# Editing a minibinder against IprA

The target is the IprA winged helix-turn-helix domain-containing protein from Enterobacterales.

Target sequence: MKRLIKPINSFKKVIDVLLPYSDLITTDLSTQEKAIKIDSEFAKFFLLEQGYINMRRINDNLIIATFFSPYIIGLSFYSGAEIYYSIELGESCKIYQIPRVSALNAIKKHDLYREWMRIISYKISFLYARDISLFRHDNKEVICSLLSHLMTLPTEFRENITAIKYIEQRCTLSRSCIQRMLFSLKKEGCIEIIDGYLTKVLVLPIESYY

Starting binder sequence: DDDFDFDLSSIKNVMKARGLSAAREFYSTLLLYEDDPKERKKIKKQLKESKKTIRKHGPRPVIKKLLKILKKLIN

Computed backbone of the complex, before any changes:
């Protein structure tokens, strides 16, 4: 499965144009939850200018996706979307909210049709890649897919989370199961882990999702 | 069980929600640029049909259709 190319320039251009119409979401680390409530009225987009967010599954709090700036979230939720997932803000996250109608009007006013369609195309391609990978049921397949994905993430993020913690946050496998599998993959020369951090992926016996 | 922690029903519901969102944004963007009432009515009907398909059969048929259209629009 080929990796998707994020249209960073399109995201950045759209966000830069939308910022004057947007309100910064203020987070107070001492008193406020690091989560954005999904509005069931489908009223807002969120503009991720800095940092990352995690999309968490409501029923078990697992992270099902991590998105890095620049990115646009919140994207026309239909009625009931708030029962499936929530959005958790990462550290040093800088994120804005904008009324959906205001965003679409500004996109038209500033002639951002192609940029917006590239963003939509990327999101649909990502959804398709996830749909193909949803039928993996083997513990080894899950762990291999997560390790492959971790190696695609920004270096700053990857260097600040251990392989075990990354996997634990994104599946419900026991820590001992994860440890045994990582040990096996290391022993087989498939991966390199130094001080708990994934540093290299050589060969995985199972194709990664993406 | 560990494999069952990837409950296909729950994952399918997330995929349906994200598919509905993607379809809405695509067709809303088309409507943003379409002034002809007859063509706008066609676009609204296609969105309604896509939502119905996603709810009944999952997002894959609609995803494939949209990717085909988007390949033409972006090129």
């Amino acid at each position: 499965m080929k990796r998707l190319i994020k249209p960073i320039n399109s995201f950045k251009k759209v966000i830069d144009v939308l910022l004057p119409y947007s309100d910064l979401i203020t987070t107070d680390l001492s008193t406020q939850e690091k989560a954005i409530k999904i509005d069931s009225e489908f009223a807002k987009f969120f503009l991720l200018e800095q940092g990352y967010i995690n999309m968490r599954r409501i029923n078990d709090n697992l992270i099902i996706a991590t998105f890095f700036s620049p990115y646009i979230i919140g994207l026309s939720f239909y009625s009931g979307a708030e029962i499936y997932y929530s959005i958790e803000l990462g550290e040093s996250c800088k994120i804005y909210q904008i009324p959906r109608v205001s965003a679409l009007n500004a996109i038209k006013k500033h002639d951002l049709y192609r940029e917006w369609m590239r963003i939509i195309s990327y999101k649909i391609s990502f959804l398709y890649a996830r749909d193909i990978s949803l039928f993996r049921h083997d513990n080894k397949e899950v762990i291999c897919s997560l390790l492959s994905h971790l190696m695609t993430l920004p270096t700053e993020f990857r260097e600040n989370i251990t392989a075990i913690k990354y996997i634990e946050q994104r599946c419900t496998l026991s820590r001992s199961c994860i440890q045994r599998m990582l040990f096996s993959l290391k022993k087989e020369g498939c991966i390199e882990i130094i001080d708990g951090y994934l540093t290299k992926v050589l060969v995985l016996p199972i194709e990664s999702y993406y | 069980d560990d494999d069952f922690d990837f409950d296909l029903s729950s994952i399918k519901n997330v995929m349906k929600a994200r598919g509905l969102s993607a379809a809405r944004e695509f067709y809303s963007t088309l409507l943003l640029y379409e002034d002809d009432p007859k063509e706008r009515k066609k676009i609204k009907k296609q969105l309604k049909e896509s939502k119905k398909t996603i709810r009944k059969h999952g997002p894959r048929p609609v995803i494939k259709k949209l990717l085909k259209i988007l390949k033409k629009l972006i090129n």

All structures and binding outcomes described here are computed predictions rather than measurements.

## Around target Leu127, Asp131 and Leu134

The first variant changes isoleucine 11 to leucine in the binder's first helix, where the isoleucine rests against target Leu134. From what the model says, this likely has no effect on binding, so the starting sequence remains the working design, the base for further edits. Leucine also reaches Leu134, and the similar nonpolar side chains appear interchangeable here.

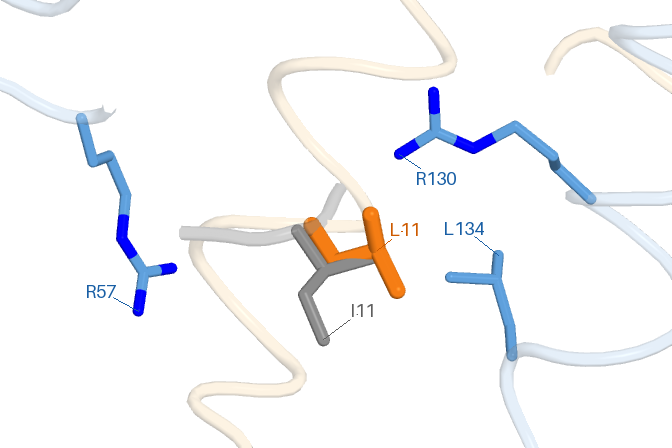
Isoleucine 11 to leucine, with the old side chain gray, the new one orange, and target Arg57, Arg130 and Leu134 blue. Only one of the repeated predictions is pictured each time, with dashes for its possible hydrogen bonds; the text follows the consensus of the predictions, so the two can differ.

The next variant combines leucine 8 to phenylalanine, methionine 15 to glutamate, arginine 60 to proline and isoleucine 63 to phenylalanine. Binder Leu8 has no steady partner, while Met15 touches target Leu127, Arg130 and Asp131. In the binder's third helix, Arg60 forms a salt bridge with target Asp131, and Ile63 meets target Ile124, Leu127 and Tyr128. Our model estimates that these edits greatly diminish binding, and they are dropped. No reliable bound arrangement emerges, so contacts cannot identify the cause.

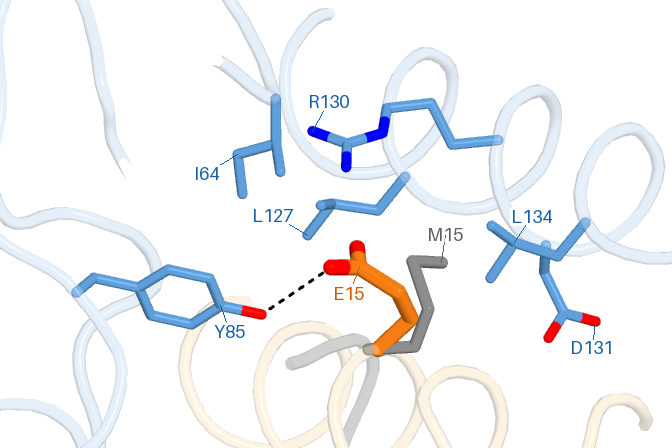
Methionine 15 to glutamate, near target Leu127, Arg130, Asp131 and Leu134.

Changing methionine 15 to leucine alters the side chain lying across target Leu127, Arg130 and Asp131. Predicted affinity holds steady, and methionine stays. The binder shifts, with leucine touching target Asp131 and Leu134, which suggests some freedom in how a nonpolar group fits this patch.

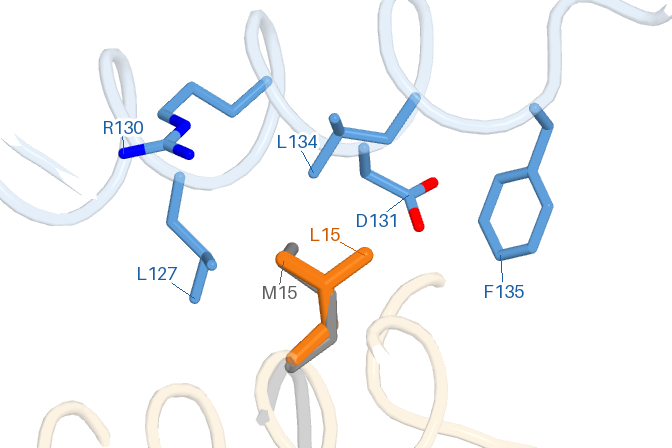
Methionine 15 to leucine, beside target Leu127, Asp131 and Leu134.

Arginine 60 to proline, now alone, replaces the salt-bridge partner of target Asp131. Relative to the working design, it is predicted to be highly detrimental to binding and is discarded. Again the binder cannot be placed reliably. Proline removes the positive charge and lacks the backbone NH that helices use for hydrogen bonding, and both may matter. This edit could be enough to explain the earlier combined loss.

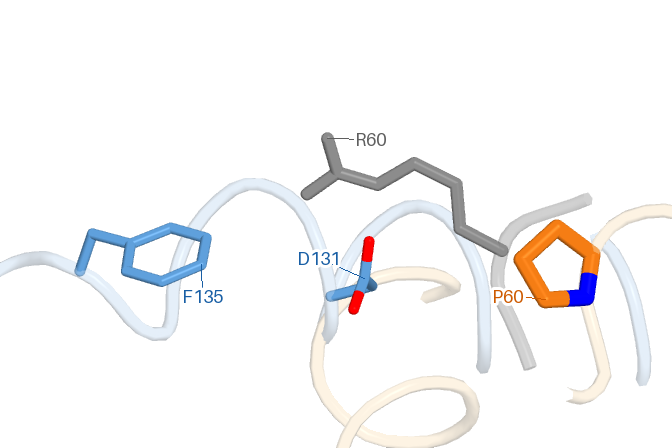
Arginine 60 to proline, overlaid on the earlier design's pose, with target Asp131 and Phe135.

## The surface around target Leu104 and Met117

Another variant makes leucine 20 to isoleucine, phenylalanine 26 to leucine, lysine 64 to isoleucine and leucine 70 to proline. The old residues touch, respectively, target Tyr78, Met117, Tyr128, and Met117 together with Ser121. According to the model, the set likely diminishes binding, and it is left behind. Most of these contacts persist, though binder Ile64 only grazes target Tyr128. A proline within the third helix is a plausible cause, but it is not tested alone.

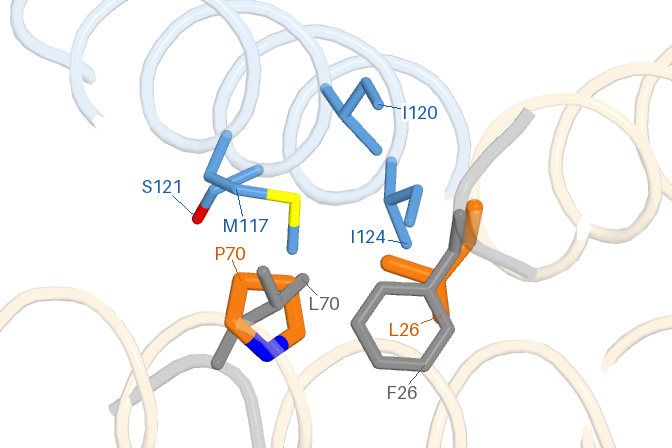
Leucine 70 to proline and phenylalanine 26 to leucine, with target Met117, Ile120 and Ser121.

Leucine 32 to phenylalanine replaces a residue that touches target Leu104 and Lys108 and hydrogen bonds to that lysine through its backbone. Our model estimates that the edit boosts binding, and it joins the working design. The ring lies against target Val101, Leu104 and Asn105, and binder Tyr33 gains a hydrogen bond to the backbone of target Leu104. A broad aromatic face probably covers this helix surface more fully.

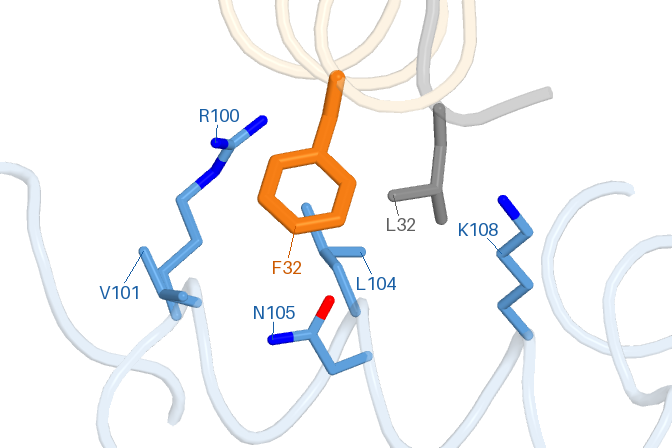
Leucine 32 to phenylalanine, with target Val101, Leu104, Asn105 and Lys108.

Next come alanine 17 to methionine, arginine 24 to leucine, tyrosine 33 to glutamine and leucine 70 to methionine. On the target, the alanine touches Tyr84; the arginine, Tyr78; the tyrosine, Leu104, Lys108 and Tyr113; and the leucine, Met117, Ile120 and Ser121. Computed affinity declines, so none is kept. The binder shifts, and its Gln33 loses both packing and hydrogen bonding with target Leu104, while its Met70 retains the leucine's partners. Losing the aromatic ring may contribute, although the effects cannot be separated.

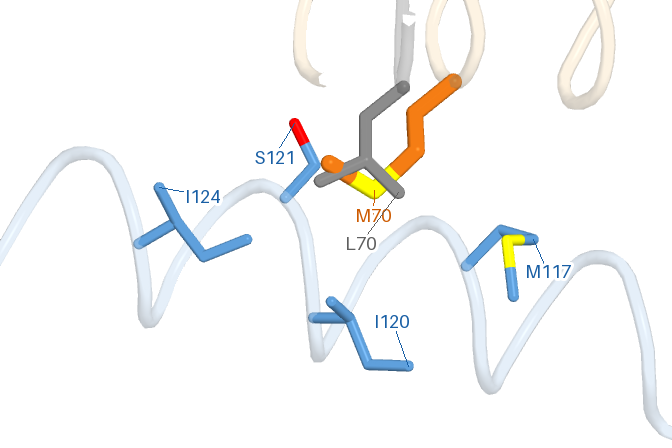
Leucine 70 to methionine, beside target Met117, Ile120 and Ser121.

## Along the target from Arg114 to Leu134

Isoleucine 11 to methionine is paired with isoleucine 74 to leucine. Binder Ile11 touches target Arg57 and Leu134, while binder Ile74 meets target Met117 and Arg118 and makes a backbone hydrogen bond to Arg114. The pair is predicted to benefit binding and is carried forward. Binder Leu74 keeps the same partners, and Met11 contacts target Ile64 and Leu134. Methionine's flexible reach may suit that nonpolar patch, but either edit could be responsible.

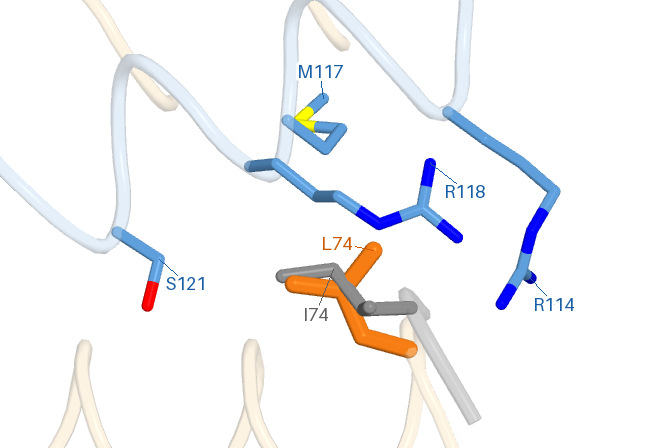
Isoleucine 74 to leucine, with target Arg114, Met117 and Arg118.

The following variant makes methionine 15 to glutamate and phenylalanine 32 to leucine. The methionine now spans target Leu127, Arg130, Asp131 and Leu134, and the ring covers target Leu104 and Asn105. From what the model says, these edits likely weaken binding, and neither is retained. Binder Glu15 trades its packing for a salt bridge with target Arg130, while binder Leu32 resumes its original contacts. The bridge may not repay the lost nonpolar surface, but undoing the earlier gain at position 32 could also explain the result.

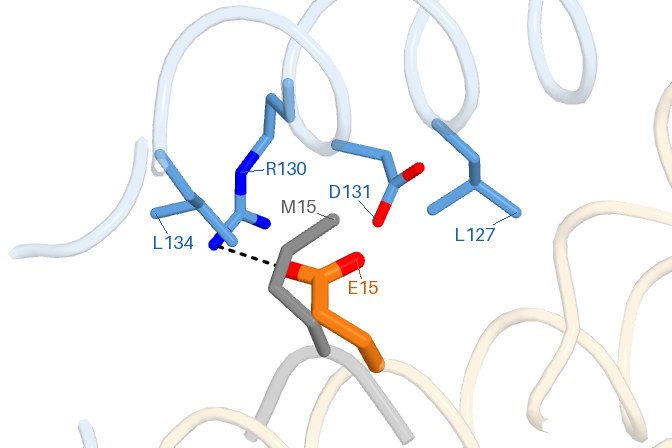
Methionine 15 to glutamate, with target Leu127, Arg130, Asp131 and Leu134.

Glutamate 25 to arginine comes with arginine 60 to phenylalanine. Binder Glu25 rests on target Phe45 and Ile120, while binder Arg60 touches target Tyr128 and pairs with Asp131. Our model estimates diminished binding, so the working design stands. In a shifted pose, binder Arg25 merely brushes target Gly74, Phe77 and Lys123, and binder Phe60 meets target Tyr128 and Ile132. The lost salt bridge and a positive charge near Lys123 are both plausible costs.

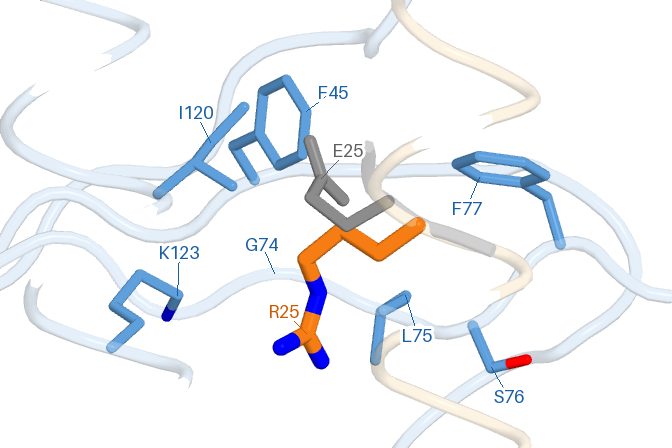
Glutamate 25 to arginine, near target Phe45, Phe77, Ile120 and Lys123.

A further variant combines aspartate 3 to tryptophan, threonine 29 to isoleucine, arginine 60 to tryptophan and leucine 70 to glutamine. The aspartate has no lasting contact, the threonine hydrogen bonds to target Trp116, the arginine pairs with target Asp131, and the leucine covers target Met117, Ile120 and Ser121. Predicted affinity falls sharply, and the set is dropped. Binder Trp3 finds no steady partner, Ile29 and Trp60 pack without the former polar bonds, and Gln70 loses target Met117. Removing matched polar groups while putting an amide on a largely nonpolar patch may compound the cost.

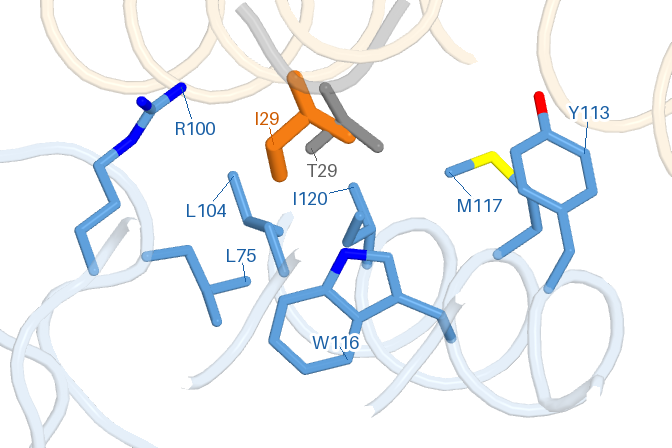
Threonine 29 to isoleucine, with target Trp116, Met117 and Ile120.

Next are arginine 18 to valine, alanine 22 to glutamate, leucine 30 to valine and leucine 74 to tyrosine. Binder Arg18 touches target Leu127, close to the like-charged Arg130, and binder Ala22 meets target Ile124. Binder Leu30 grazes target Tyr113 and Met117, while Leu74 engages target Arg114, Met117 and Arg118. The combination is expected to be detrimental to binding and is set aside. Binder Val18 keeps target Leu127, Glu22 moves to target Lys123 and Leu127, and Val30 has no steady contact. Binder Tyr74 hydrogen bonds to target Ser121 but loses Arg114 and Met117. Thinner coverage of that methionine, which binder Phe26 also leaves, may be part of the reason.

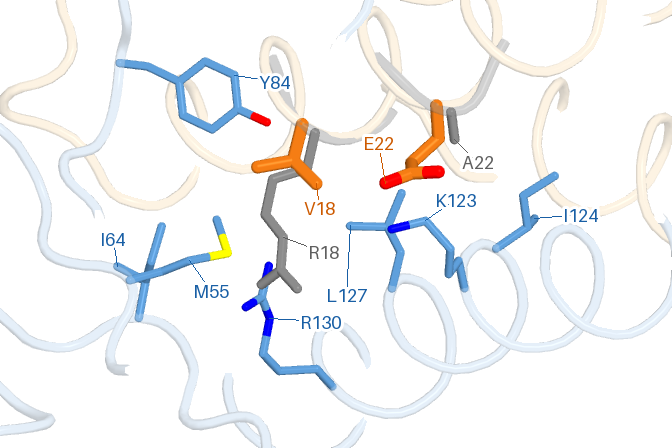
Arginine 18 to valine and alanine 22 to glutamate, with target Lys123, Ile124, Leu127 and Arg130.

Leucine 73 to isoleucine alters a residue whose backbone hydrogen bonds to target Arg114. The model suggests no effect on binding, and leucine remains. The bond survives, as a backbone interaction readily can, and an added contact with target Met117 apparently contributes little.

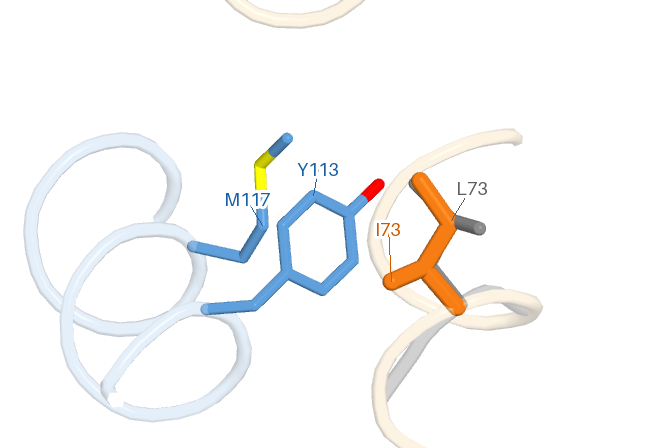
Leucine 73 to isoleucine, beside target Tyr113 and Met117.

## The binder's first helix near target Ser76 and Arg130

This variant makes leucine 8 to isoleucine, lysine 12 to methionine, arginine 18 to glutamine and serine 21 to glutamate. The leucine lacks a steady partner, the lysine touches target Phe135, the arginine lies on target Leu127 near Arg130, and the serine skims target Gly74 and Ser76. Our model estimates that the edits boost binding, and all enter the working design.

Binder Gln18 now hydrogen bonds to target Arg130 and touches Tyr85 and Leu127. Binder Ile8 reaches target Phe135, Glu21 rests on target Ser76, and Met12 just brushes target Leu134. Replacing charge repulsion with a hydrogen bond is an attractive explanation, though no variant isolates it.

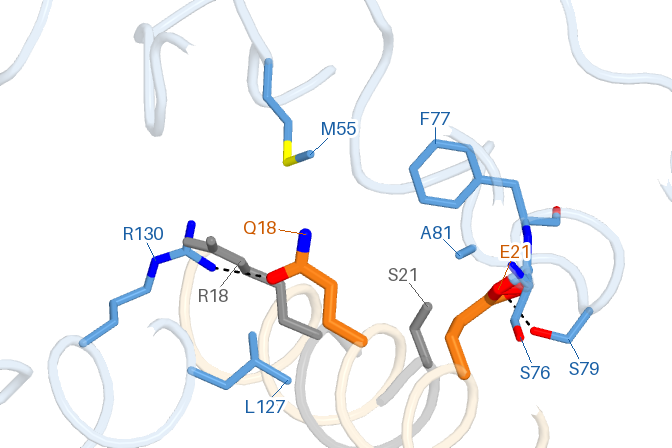
Arginine 18 to glutamine and serine 21 to glutamate, with target Ser76, Leu127 and Arg130.

Glutamate 25 to threonine shortens a side chain that now contacts target Ile120. Modelled affinity holds steady, and glutamate stays. Threonine touches target Phe45, Trp116 and Ile120 and hydrogen bonds to Arg100, so a negative charge seems unnecessary here.

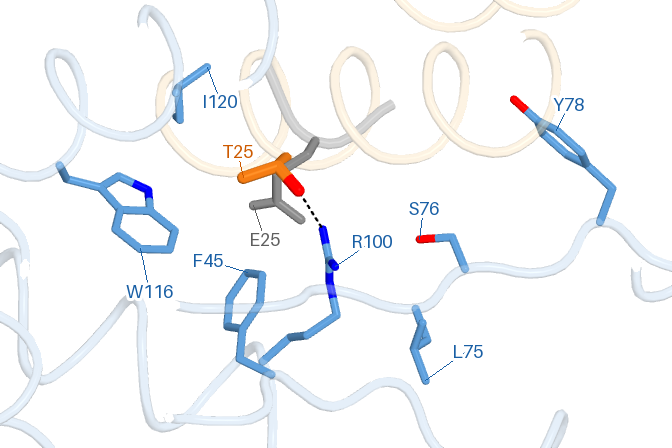
Glutamate 25 to threonine, with target Phe45, Arg100, Trp116 and Ile120.

## Packing against target Tyr113, Ile124 and Tyr128

Isoleucine 63 to leucine accompanies leucine 70 to isoleucine. Binder Ile63 sits on target Ile124, Leu127 and Tyr128, and binder Leu70 on target Met117, Ile120 and Ser121. The pair is predicted to be neutral for binding and is not adopted. Binder Leu63 keeps the same partners while Ile70 loses target Ile120, suggesting that these surfaces tolerate altered branching.

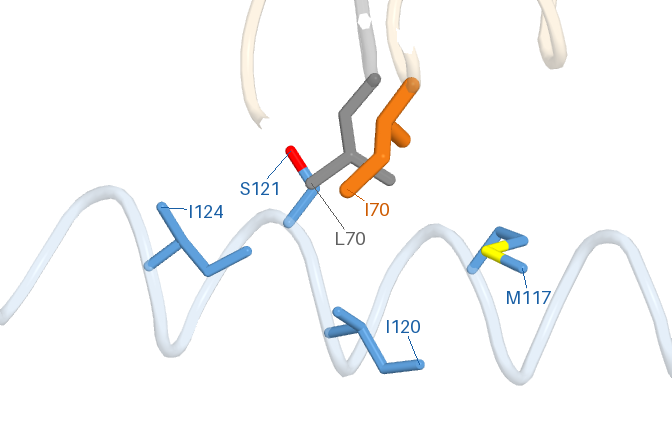
Leucine 70 to isoleucine, with target Met117, Ile120 and Ser121.

Tyrosine 33 to phenylalanine removes the hydroxyl from a ring lying against target Lys108 and Tyr113. From what the model says, binding is likely unaffected, so tyrosine remains. Phenylalanine preserves those contacts, implying that the hydroxyl is dispensable.

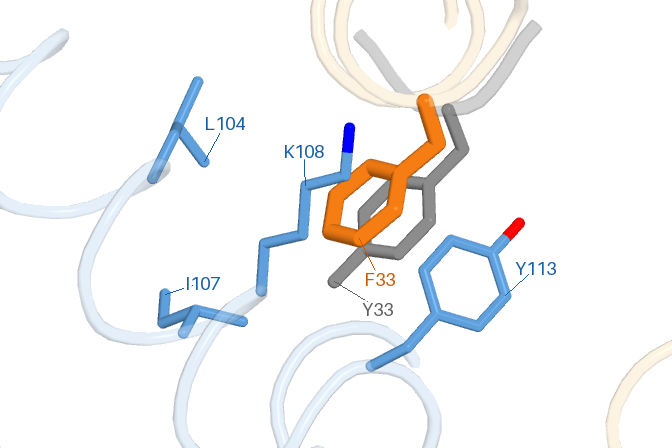
Tyrosine 33 to phenylalanine, with target Leu104, Lys108 and Tyr113.

Isoleucine 63 to leucine, by itself, revisits the contact with target Ile124, Leu127 and Tyr128. Our model estimates no change in binding, and isoleucine stays. Leucine meets the same residues, probably offering an equivalent nonpolar surface.

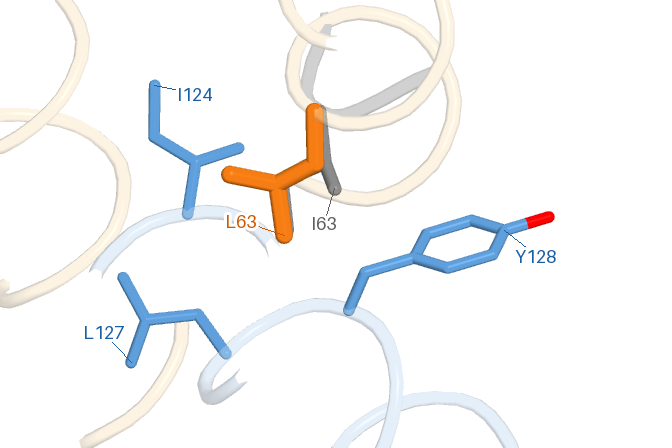
Isoleucine 63 to leucine, with target Ile124, Leu127 and Tyr128.

## The whole interface

The best design is predicted to bind far better than the starting one. It carries leucine 8 to isoleucine, isoleucine 11 to methionine, lysine 12 to methionine, arginine 18 to glutamine, serine 21 to glutamate, leucine 32 to phenylalanine and isoleucine 74 to leucine.

Final binder sequence: DDDFDFDISSMMNVMKAQGLEAAREFYSTLLFYEDDPKERKKIKKQLKESKKTIRKHGPRPVIKKLLKILKKLLN

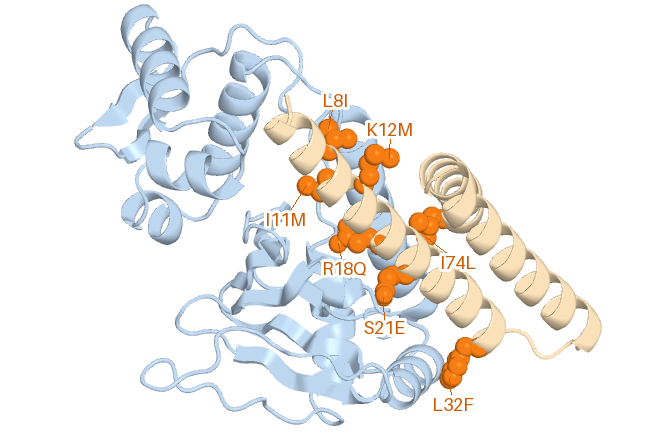
The final complex, with the target pale blue, the binder pale orange, and side chains that differ from the start as orange spheres.

The predictions favor nonpolar side chains at binder positions 11, 15, 26, 63, 66, 67, 70 and 74, covering the target from Met117 to Leu134, and several of these tolerate conservative swaps. They also favor aromatic rings at binder positions 32 and 33, against target Leu104, Lys108 and Tyr113. Phenylalanine at 32 is the only gain traced to a single edit.

Among polar contacts, the favored design pairs binder Arg60 with target Asp131, binder Thr29 with target Trp116, and a neutral hydrogen-bond acceptor at binder position 18 with target Arg130, although their individual worth is uncertain.

The predictions argue most clearly against proline at binder position 60. Combined edits also cast doubt on aromatic rings there, proline or glutamine at 70, glutamate at 15 or 22, and arginine at 25. A new contact alone does not ensure better predicted binding, so each should be weighed against the packing and polar bonds it displaces.